# Mutating a nanobody against a Soboliphyme baturini bromodomain protein

The target was the bromo domain-containing protein of Soboliphyme baturini.

Target sequence: MVVRPRTEFLLNVVDSLAKKDDLNVFAQPVLEQEVPGYHRIIKKPIDLAAMREKILNFECRSLVSLEQDFMLMISNCLKFNRKNPYYYKYGLRMKEEVGLFC

Starting nanobody, numbered sequentially along the chain: QVQLQESGGGLVQAGGSLRLSCAASGSISSFNVAGWYRQAPGKQRELVAAIISPRTILYANSVKGRFTISRDNAANTVYLQMNSLKPEDTAVYYCNVARLLRAANQEDYWGQGTQVTVSS

Structure prediction before any mutation:
């Protein structure tokens, strides 16, 4: 498969985000059987693996679109975990450390 | 299962220092979070400090610059160094270790607490 320059660029951005997620909290989707009730509260789930798939399928074709997915990912974490200081602070640290998208 | 036991609390004059220790009954190296909470009479329990990986350390605004959290995985122990203590730091202090999993899934354990009393 030939990877287009824009696709490669966007995948590299996701890889940079993944390096900031050193505990892999955002690496894979939240599974309902592992966290019952998650999808009742979070209507638009998104994770780093899904961001990669959207780039590879040409569903995400711009940095602006990727920024929107990143902000949604963080917003979901903060919404679901608003009373859990560990996830909340981890999510805020993730957002701050990346800097450019916020 | 791990059991946590705090020690090092007590009575201290304002401006003084205390070092809290939290000894675990087993290995804590698999827990990516270690933290300290406190609860004063009539108040809700609040986070004081946490280590969420080597790179993320959090402090409550009221203790920044005065308190230092650390952990020693080889000793299965979490510490809280408390300097420049104030009467408003009076509370029961609780140790916590946790494992953050996917964005919403958490496993954690709590100690029994140790009293810190700071006299004016």
């Amino acid at each position: 498969m030939v990877v287009r320059p824009r696709t490669e660029f966007l995948l590299n951005v996701v890889d940079s985000l993944a390096k900031k997620d050193d505990l892999n909290v955002f690496a894979q989707p939240v599974l309902e059987q592992e966290v019952p009730g998650y999808h009742r509260i979070i209507k638009k789930p998104i994770d780093l693996a899904a961001m990669r798939e959207k780039i590879l399928n040409f569903e995400c074709r711009s940095l602006v679109s990727l920024e929107q997915d990143f902000m949604l990912m963080i917003s979901n974490c903060l919404k679901f975990n608003r009373k859990n200081p560990y996830y909340y602070k981890y999510g805020l640290r993730m957002k701050e450390e990346v800097g450019l998208f916020c | 299962q791990v059991q946590l036991q705090e020690s090092g609390g007590g009575l201290v004059q304002a401006g003084g220092s205390l070092r809290l220790s939290c000894a675990a009954s087993g290995s804590i190296s698999s827990f990516n979070v270690a933290g300290w909470y406190r609860q004063a009479p009539g108040k809700q329990r609040e986070l004081v400090a946490a280590i969420i990986s080597p790179r993320t350390i959090l402090y409550a605004n009221s203790v920044k610059g005065r308190f230092t959290i650390s952990r020693d995985n080889a000793a299965n122990t979490v510490y809280l160094q408390m300097n420049s203590l104030k009467p408003e730091d009076t509370a029961v202090y609780y140790c916590n270790v946790a494992r953050l999993l996917r964005a919403a899934n958490q496993e954690d354990y709590w100690g029994q607490g140790t009293q810190v009393t700071v006299s004016s």

Every structure and outcome here was a computed prediction, and no affinity was measured.

## 1. L58Q and A103V

In the starting nanobody, Leu58 of CDR2 rested against target Lys89, while Ala103 of CDR3 touched target Val30 and shared a main-chain hydrogen bond with target Val25. Mutating both was predicted to weaken binding greatly, and the starting design remained the incumbent. The variant could not be placed reliably on the target. A β-branched valine may have disturbed the backbone pairing, but its effect could not be separated from the glutamine's.

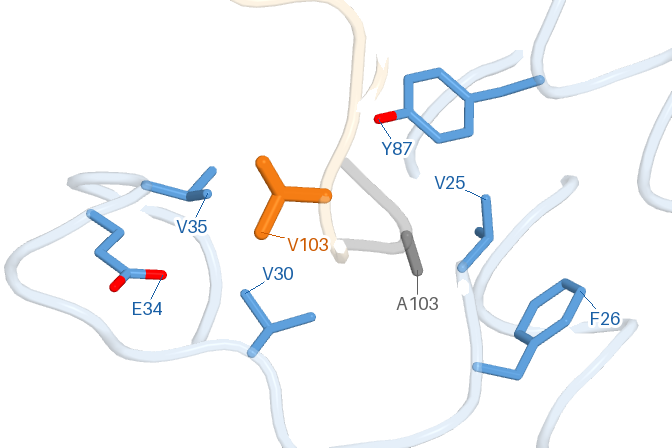
A103V laid onto the earlier design's pose, with the old side chain gray, the new one orange, and target Val25, Phe26, Val30, Glu34, Val35 and Tyr87 blue. Dashes in these pictures mark polar contacts in a single prediction; the discussion ignores those that don't recur across predictions.

## 2. Q106I

Isoleucine replaced CDR3 Gln106, which had hydrogen-bonded to target Asn84. Predicted affinity decreased, and no convincing binding mode emerged. An isoleucine side chain can neither donate nor accept a hydrogen bond, so losing that polar link was a plausible cause.

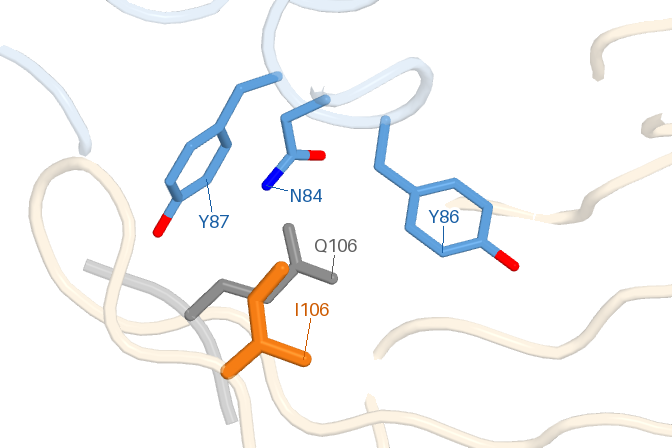
Q106I beside target Asn84, Tyr86 and Tyr87.

## 3. L101A

This mutation shortened CDR3 Leu101, whose backbone formed a hydrogen bond with target Tyr87. The variant came out behind in the prediction, with its position on the target uncertain. Alanine offers the same backbone groups, so that bond alone did not explain the loss. The leucine side chain may have helped to shape the loop.

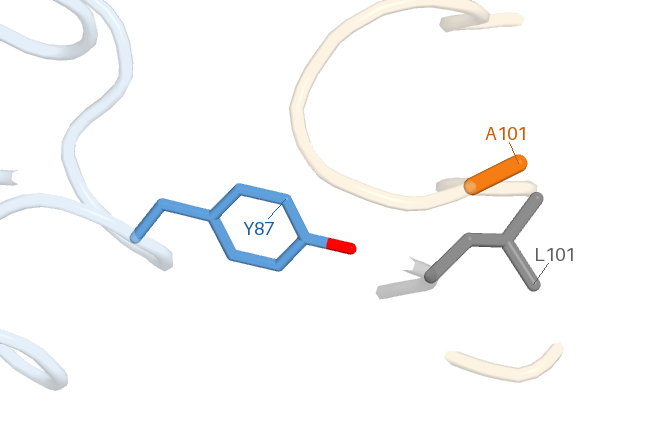
L101A with target Tyr87.

## 4. L101Y

The same leucine, with its main-chain bond to target Tyr87, was next changed to tyrosine. The result was a large predicted loss, and there was no dependable complex to inspect. With both a smaller and a larger residue faring poorly, this loop seemed to prefer something of leucine's size and shape.

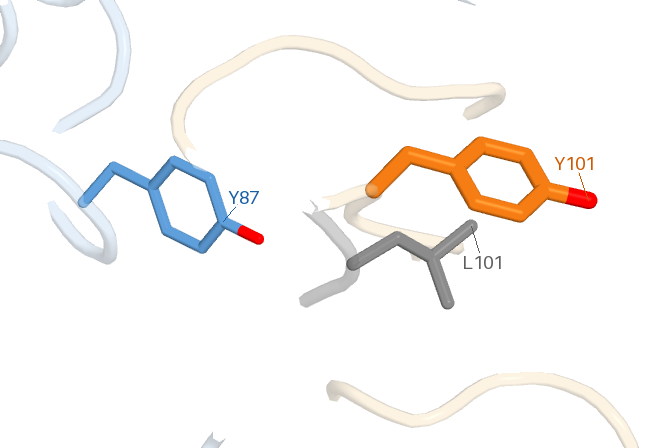
L101Y with target Tyr87.

## 5. N96R and N105E

Two CDR3 asparagines became charged residues. Asn96 had lain against target Tyr86 and hydrogen-bonded to it, and the backbone of Asn105 had bonded to target Tyr87. The pair was far inferior by the score and gave no trustworthy pose. Arginine might have crowded Tyr86, or glutamate might have been repelled by nearby target Glu34, but neither was tested alone.

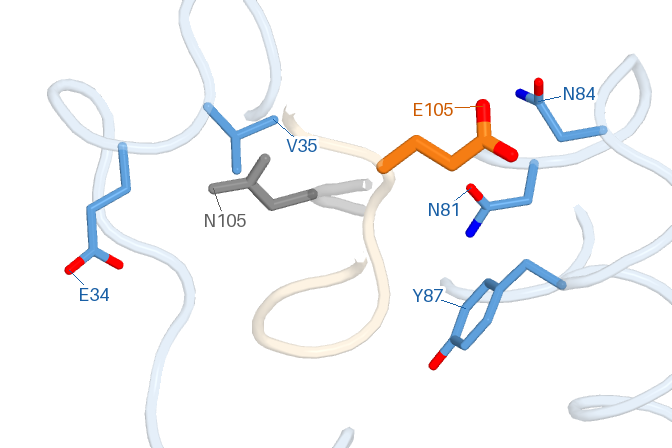
N105E among target Glu34, Val35, Asn81, Asn84 and Tyr87.

## 6. Q106N

Here binder Gln106, the hydrogen-bond partner of target Asn84, kept its amide but lost one methylene. Predicted affinity decreased sharply, and the binding geometry was left unresolved. Taken with Q106I, this suggested that the position needed both a polar group and the reach to deliver it.

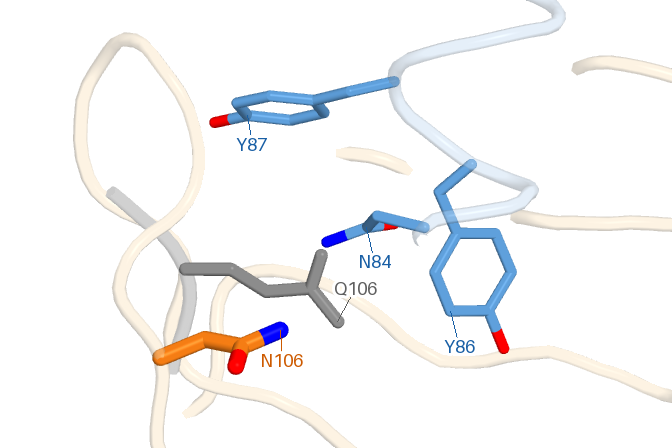
Q106N beside target Asn84, Tyr86 and Tyr87.

## 7. R102S

Serine replaced CDR3 Arg102, which had made a salt bridge with target Glu34 and a hydrogen bond to the backbone of target Pro29. The mutation was predicted to strengthen binding greatly, and the variant became the incumbent.

Both arginine contacts disappeared. The backbone of Ser102 took over from binder Leu101 in bonding to target Tyr87, and binder Ala104 gained contact with target Val30. The smaller residue probably let the loop settle better against the hydrophobic surface. Exposed salt bridges often return little once the costs of shedding water and ordering a long side chain are paid.

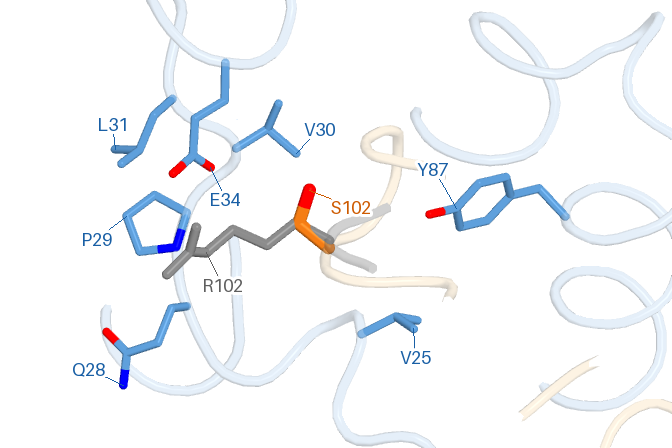
R102S with nearby target residues, including Pro29, Val30, Glu34 and Tyr87.

## 8. S102N and N105K

In the new incumbent, Ser102 and Asn105 both bonded to target Tyr87 through their backbones. Asn105 also touched target Val35 and hydrogen-bonded to target Glu34. The double mutation came out ahead in the prediction, and both changes were carried forward.

Asn102 and Lys105 preserved the bonds to Tyr87. The lysine still lay against Val35, although the hydrogen bond to Glu34 was gone, and binder Leu100 now reached target Val25. A positive charge near Glu34 may have helped, but no salt bridge appeared, and the gain could not be assigned to either mutation.

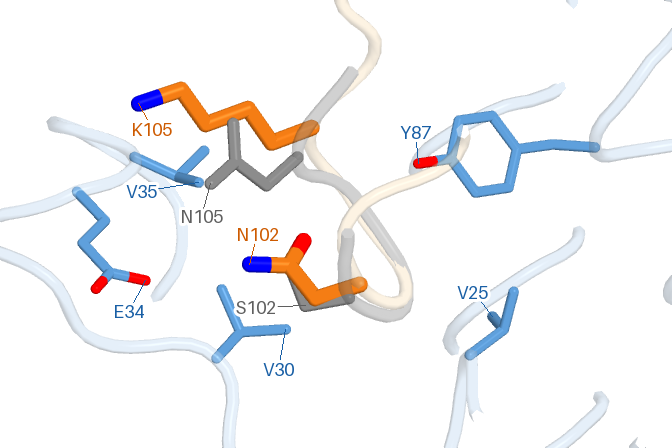
S102N and N105K with target Val25, Val30, Glu34, Val35 and Tyr87.

## 9. S53N and I57W

These mutations lay in CDR2, where Ser53 only grazed target Asp22 and Leu23, and Ile57 had marginal contact with target Lys89. Predicted affinity was essentially unchanged, and the incumbent was kept. Asparagine and tryptophan remained just as peripheral, so the added bulk presumably found little target surface to cover.

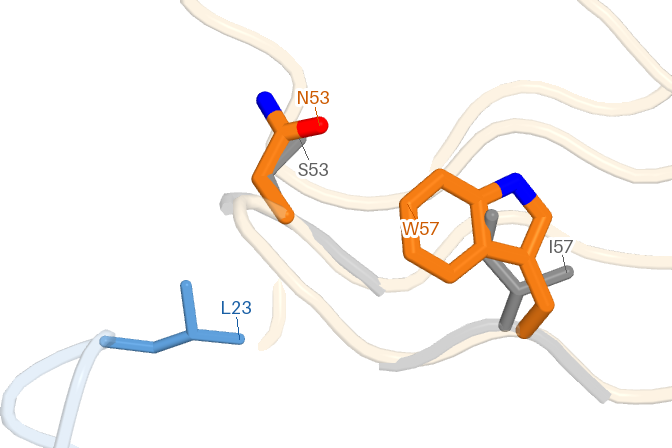
S53N and I57W with target Leu23.

## 10. A104Y

Tyrosine replaced CDR3 Ala104, which sat among target Val30, Val35, Tyr38 and Phe80. The variant was inferior by the score.

The ring kept Tyr38 and Phe80 and reached target Val25, Asn81 and Tyr87, but gave up Val30 and Val35. One backbone bond to Tyr87 moved from binder Asn102 back to Leu101, and binder Leu100 lost Val25. The larger residue apparently fitted only by shifting the loop out of a better arrangement.

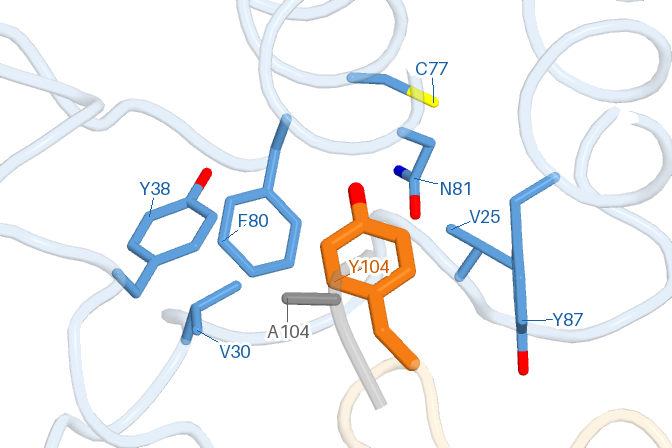
A104Y surrounded by target Val25, Val30, Tyr38, Cys77, Phe80, Asn81 and Tyr87.

## 11. N102V

Binder Asn102, linked through its main chain to target Tyr87, was changed to valine. This brought a large predicted loss, and the nanobody had no well-defined placement. Serine and asparagine are compact, polar and comfortable in tight turns. A β-branched, hydrophobic valine may have suited this turn poorly, as the long arginine apparently had.

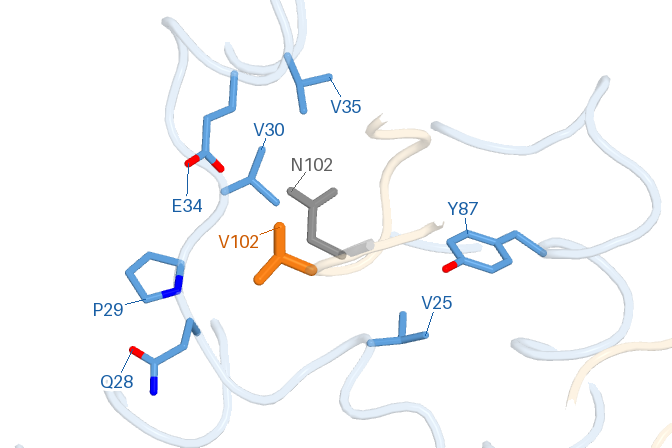
N102V near target Val25, Gln28, Pro29, Val30, Glu34, Val35 and Tyr87.

## 12. G35L and A98S

Both positions bordered target Tyr86: Gly35 of CDR1 just brushed it, and Ala98 of CDR3 pressed against it. Together the mutations were predicted to weaken binding severely. No reliable pose was obtained. Leucine could have filled space needed by the tyrosine, and serine could have made its surroundings too polar, but their shares in the loss were unknown.

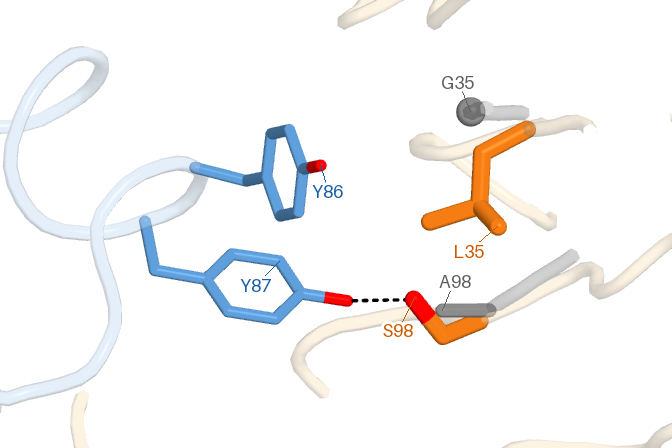
G35L and A98S beside target Tyr86 and Tyr87.

## 13. A98M and L101I

This variant changed binder Ala98, in contact with target Tyr86, and Leu101, which in the incumbent only skimmed target Tyr87. It came out far behind in the prediction.

Met98 still met Tyr86, and Ile101 lay at the edge of target Asn24. Binder Leu58 and Ala103 gained contacts with target Tyr86 and Cys77, respectively, but binder Tyr37, Leu47 and Ile52 lost their packing against target Tyr86, Pro85 and Lys89. Methionine may have wedged the surfaces apart, although the earlier sensitivity of position 101 made isoleucine a suspect too.

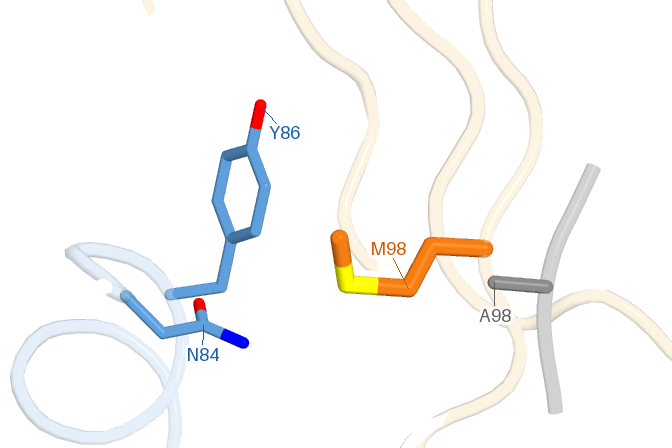
A98M with target Asn84 and Tyr86.

## 14. P54L

Leucine replaced CDR2 Pro54, which leaned on target Asp22. The variant was about level with the incumbent by the score and was not adopted. Leu54 scarcely reached Asp22, and binder Arg55 lost its salt bridge to that residue, while binder Asn96 gained packing against target Tyr86. Either these changes offset each other or the Asp22 contacts were worth little.

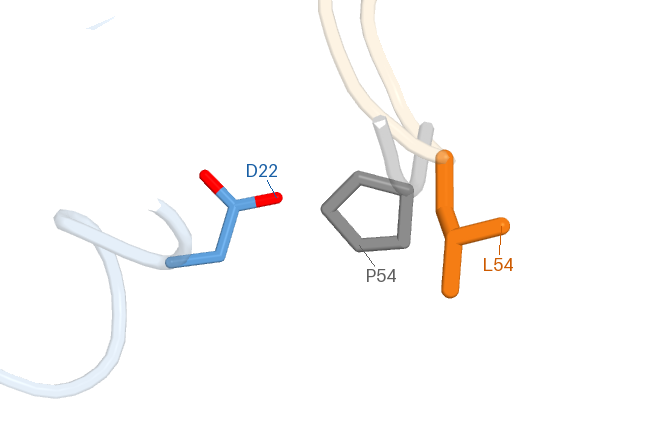
P54L next to target Asp22.

## 15. A104L

Binder Ala104, nestled against target Val30, Val35, Tyr38 and Phe80, was this time changed to leucine. Predicted affinity decreased steeply.

Leu104 traded Val35 for target Tyr87. As with tyrosine, binder Leu101 took the backbone bond to Tyr87 from Asn102, and Leu100 lost target Val25. Binder Ala103 also moved from target Phe26 to Val30. Two larger residues had now rearranged the loop similarly, suggesting that this hydrophobic recess had room for little more than a methyl group.

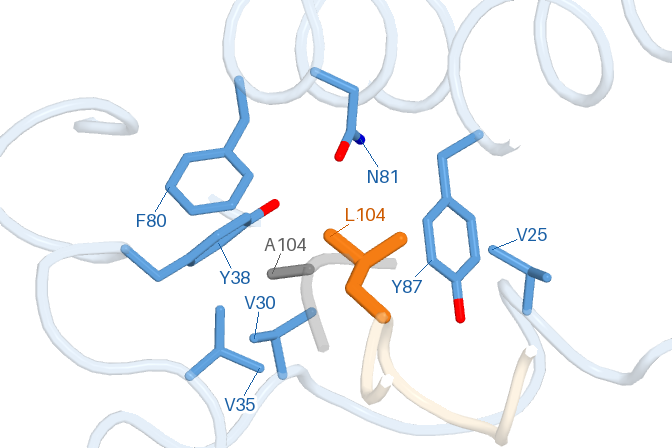
A104L among target Val25, Val30, Val35, Tyr38, Phe80, Asn81 and Tyr87.

## 16. A50Q and T56S

In CDR2, Ala50 lay against target Tyr86, while Thr56 touched target Lys89 and hydrogen-bonded to target Arg93. Changing both produced a large predicted loss.

Neither new residue held a consistent contact, and binder Leu47 and Ile52 came away from target Pro85 and Lys89, respectively. Glutamine may have been too long and polar for the space beside Tyr86, and serine lacked a methyl group that could have oriented the hydroxyl. Either might have loosened this face.

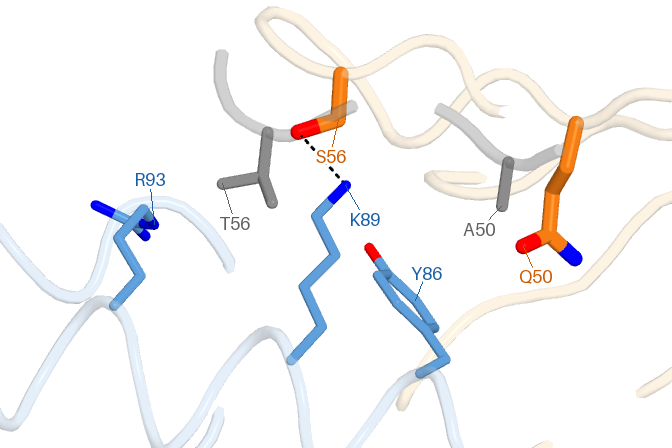
T56S and A50Q with target Tyr86, Lys89 and Arg93.

## 17. P54N

Binder Pro54, the neighbor of target Asp22, was changed to asparagine. Predicted binding stayed much the same, and proline was retained. Asn54 made no persistent contact, and the salt bridge from binder Arg55 to Asp22 was again lost. Similar results with a hydrophobic and a polar replacement argued that this edge contributed little.

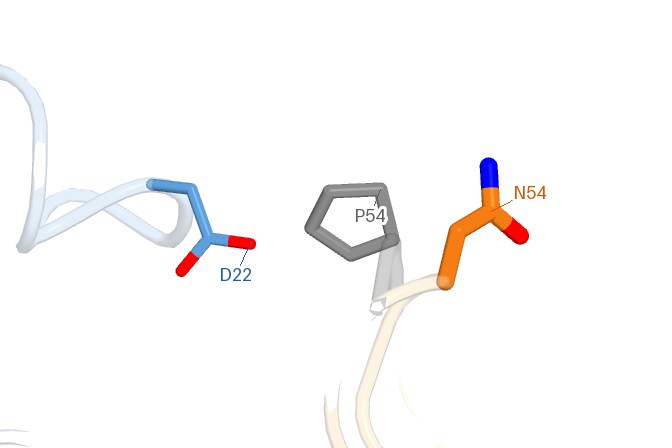
P54N next to target Asp22.

## 18. G35P

Proline replaced CDR1 Gly35, which made only glancing contact with target Tyr86. The variant was markedly inferior by the score.

Pro35 did pack against Tyr86, but binder Ala50 and Ala98 no longer did, and binder Arg55 came close to the like charge of target Lys20. Proline probably displaced the tyrosine from its seat or distorted the binder's strand. Either reading would fit the earlier variant containing G35L, in which this position also gained a side chain.

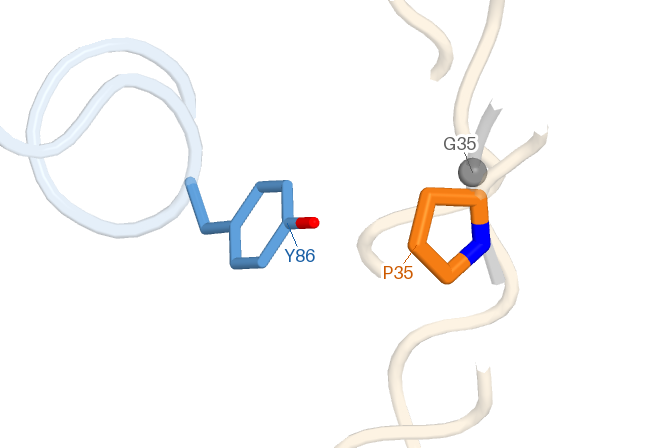
G35P beside target Tyr86.

## 19. L58V

CDR2 Leu58, which rested on target Lys89, was shortened to valine. There was no appreciable predicted gain or loss, and the incumbent stood. Val58 kept the Lys89 contact, while binder Arg55 lost its bridge to target Asp22 and approached target Lys20. A smaller hydrophobic residue seemed sufficient against the lysine's aliphatic stem. Whether a polar one would serve remained open, since L58Q was never tested alone.

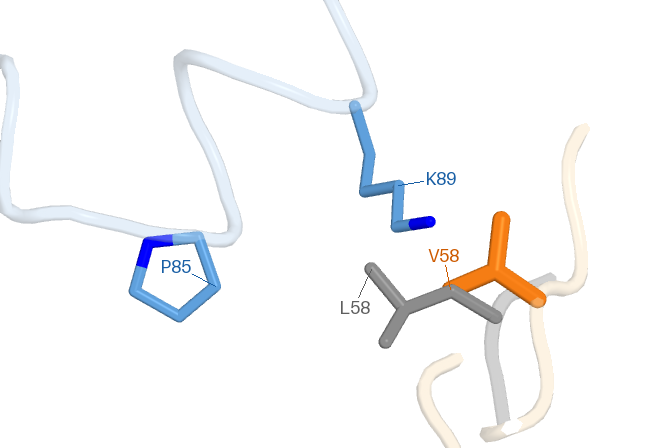
L58V with target Pro85 and Lys89.

## The best design

Variant 8 was the best overall, far ahead of the starting nanobody in the prediction. It differed from the start by R102N, reached by way of serine, and N105K.

Final sequence: QVQLQESGGGLVQAGGSLRLSCAASGSISSFNVAGWYRQAPGKQRELVAAIISPRTILYANSVKGRFTISRDNAANTVYLQMNSLKPEDTAVYYCNVARLLNAAKQEDYWGQGTQVTVSS

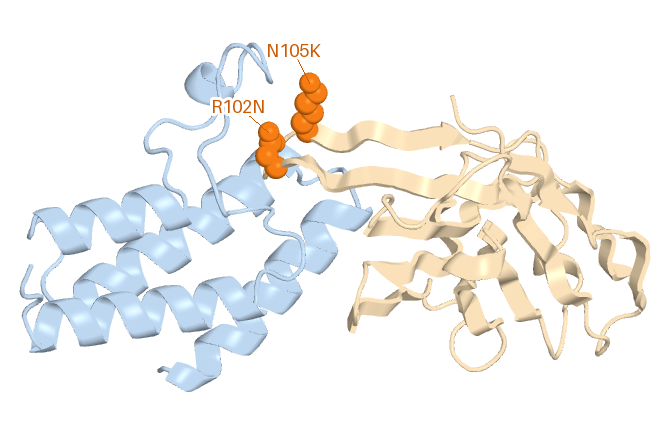
The whole final complex, with the target pale blue, the binder pale orange and the side chains that differ from the start as orange spheres.

## What this target wanted from a binder

The confidently modelled final interface centered on two regions. In one, target Tyr86 was surrounded by binder Val33, Tyr37, Ala50, Ile52, Ala98, Leu100 and Gln106, with hydrogen bonds from Tyr37 and Asn96. The predictions favored leaving room for this ring, with glycine at binder position 35 and alanine at 50 and 98. Every variant that enlarged them fell far behind, although only G35P was tested alone.

In the other, CDR3 laid its backbone against target Val25, Asn81 and Tyr87 and set Ala104 into a hydrophobic recess. Here the predictions favored a binder with leucine at 101, a compact polar residue at 102, alanines at 103 and 104, and glutamine at 106 to reach target Asn84. Lysine at 105 was favored in combination with Asn102. Arginine or valine at 102, bulk at 104 and a shorter or nonpolar residue at 106 were disfavored.

Binder positions 53, 54 and 57 tolerated the changes tried, as 58 tolerated valine, but none offered a predicted gain. Overall, the predictions favored small side chains that preserved the loop's fit and the space around target Tyr86 over larger ones that reached for new contacts.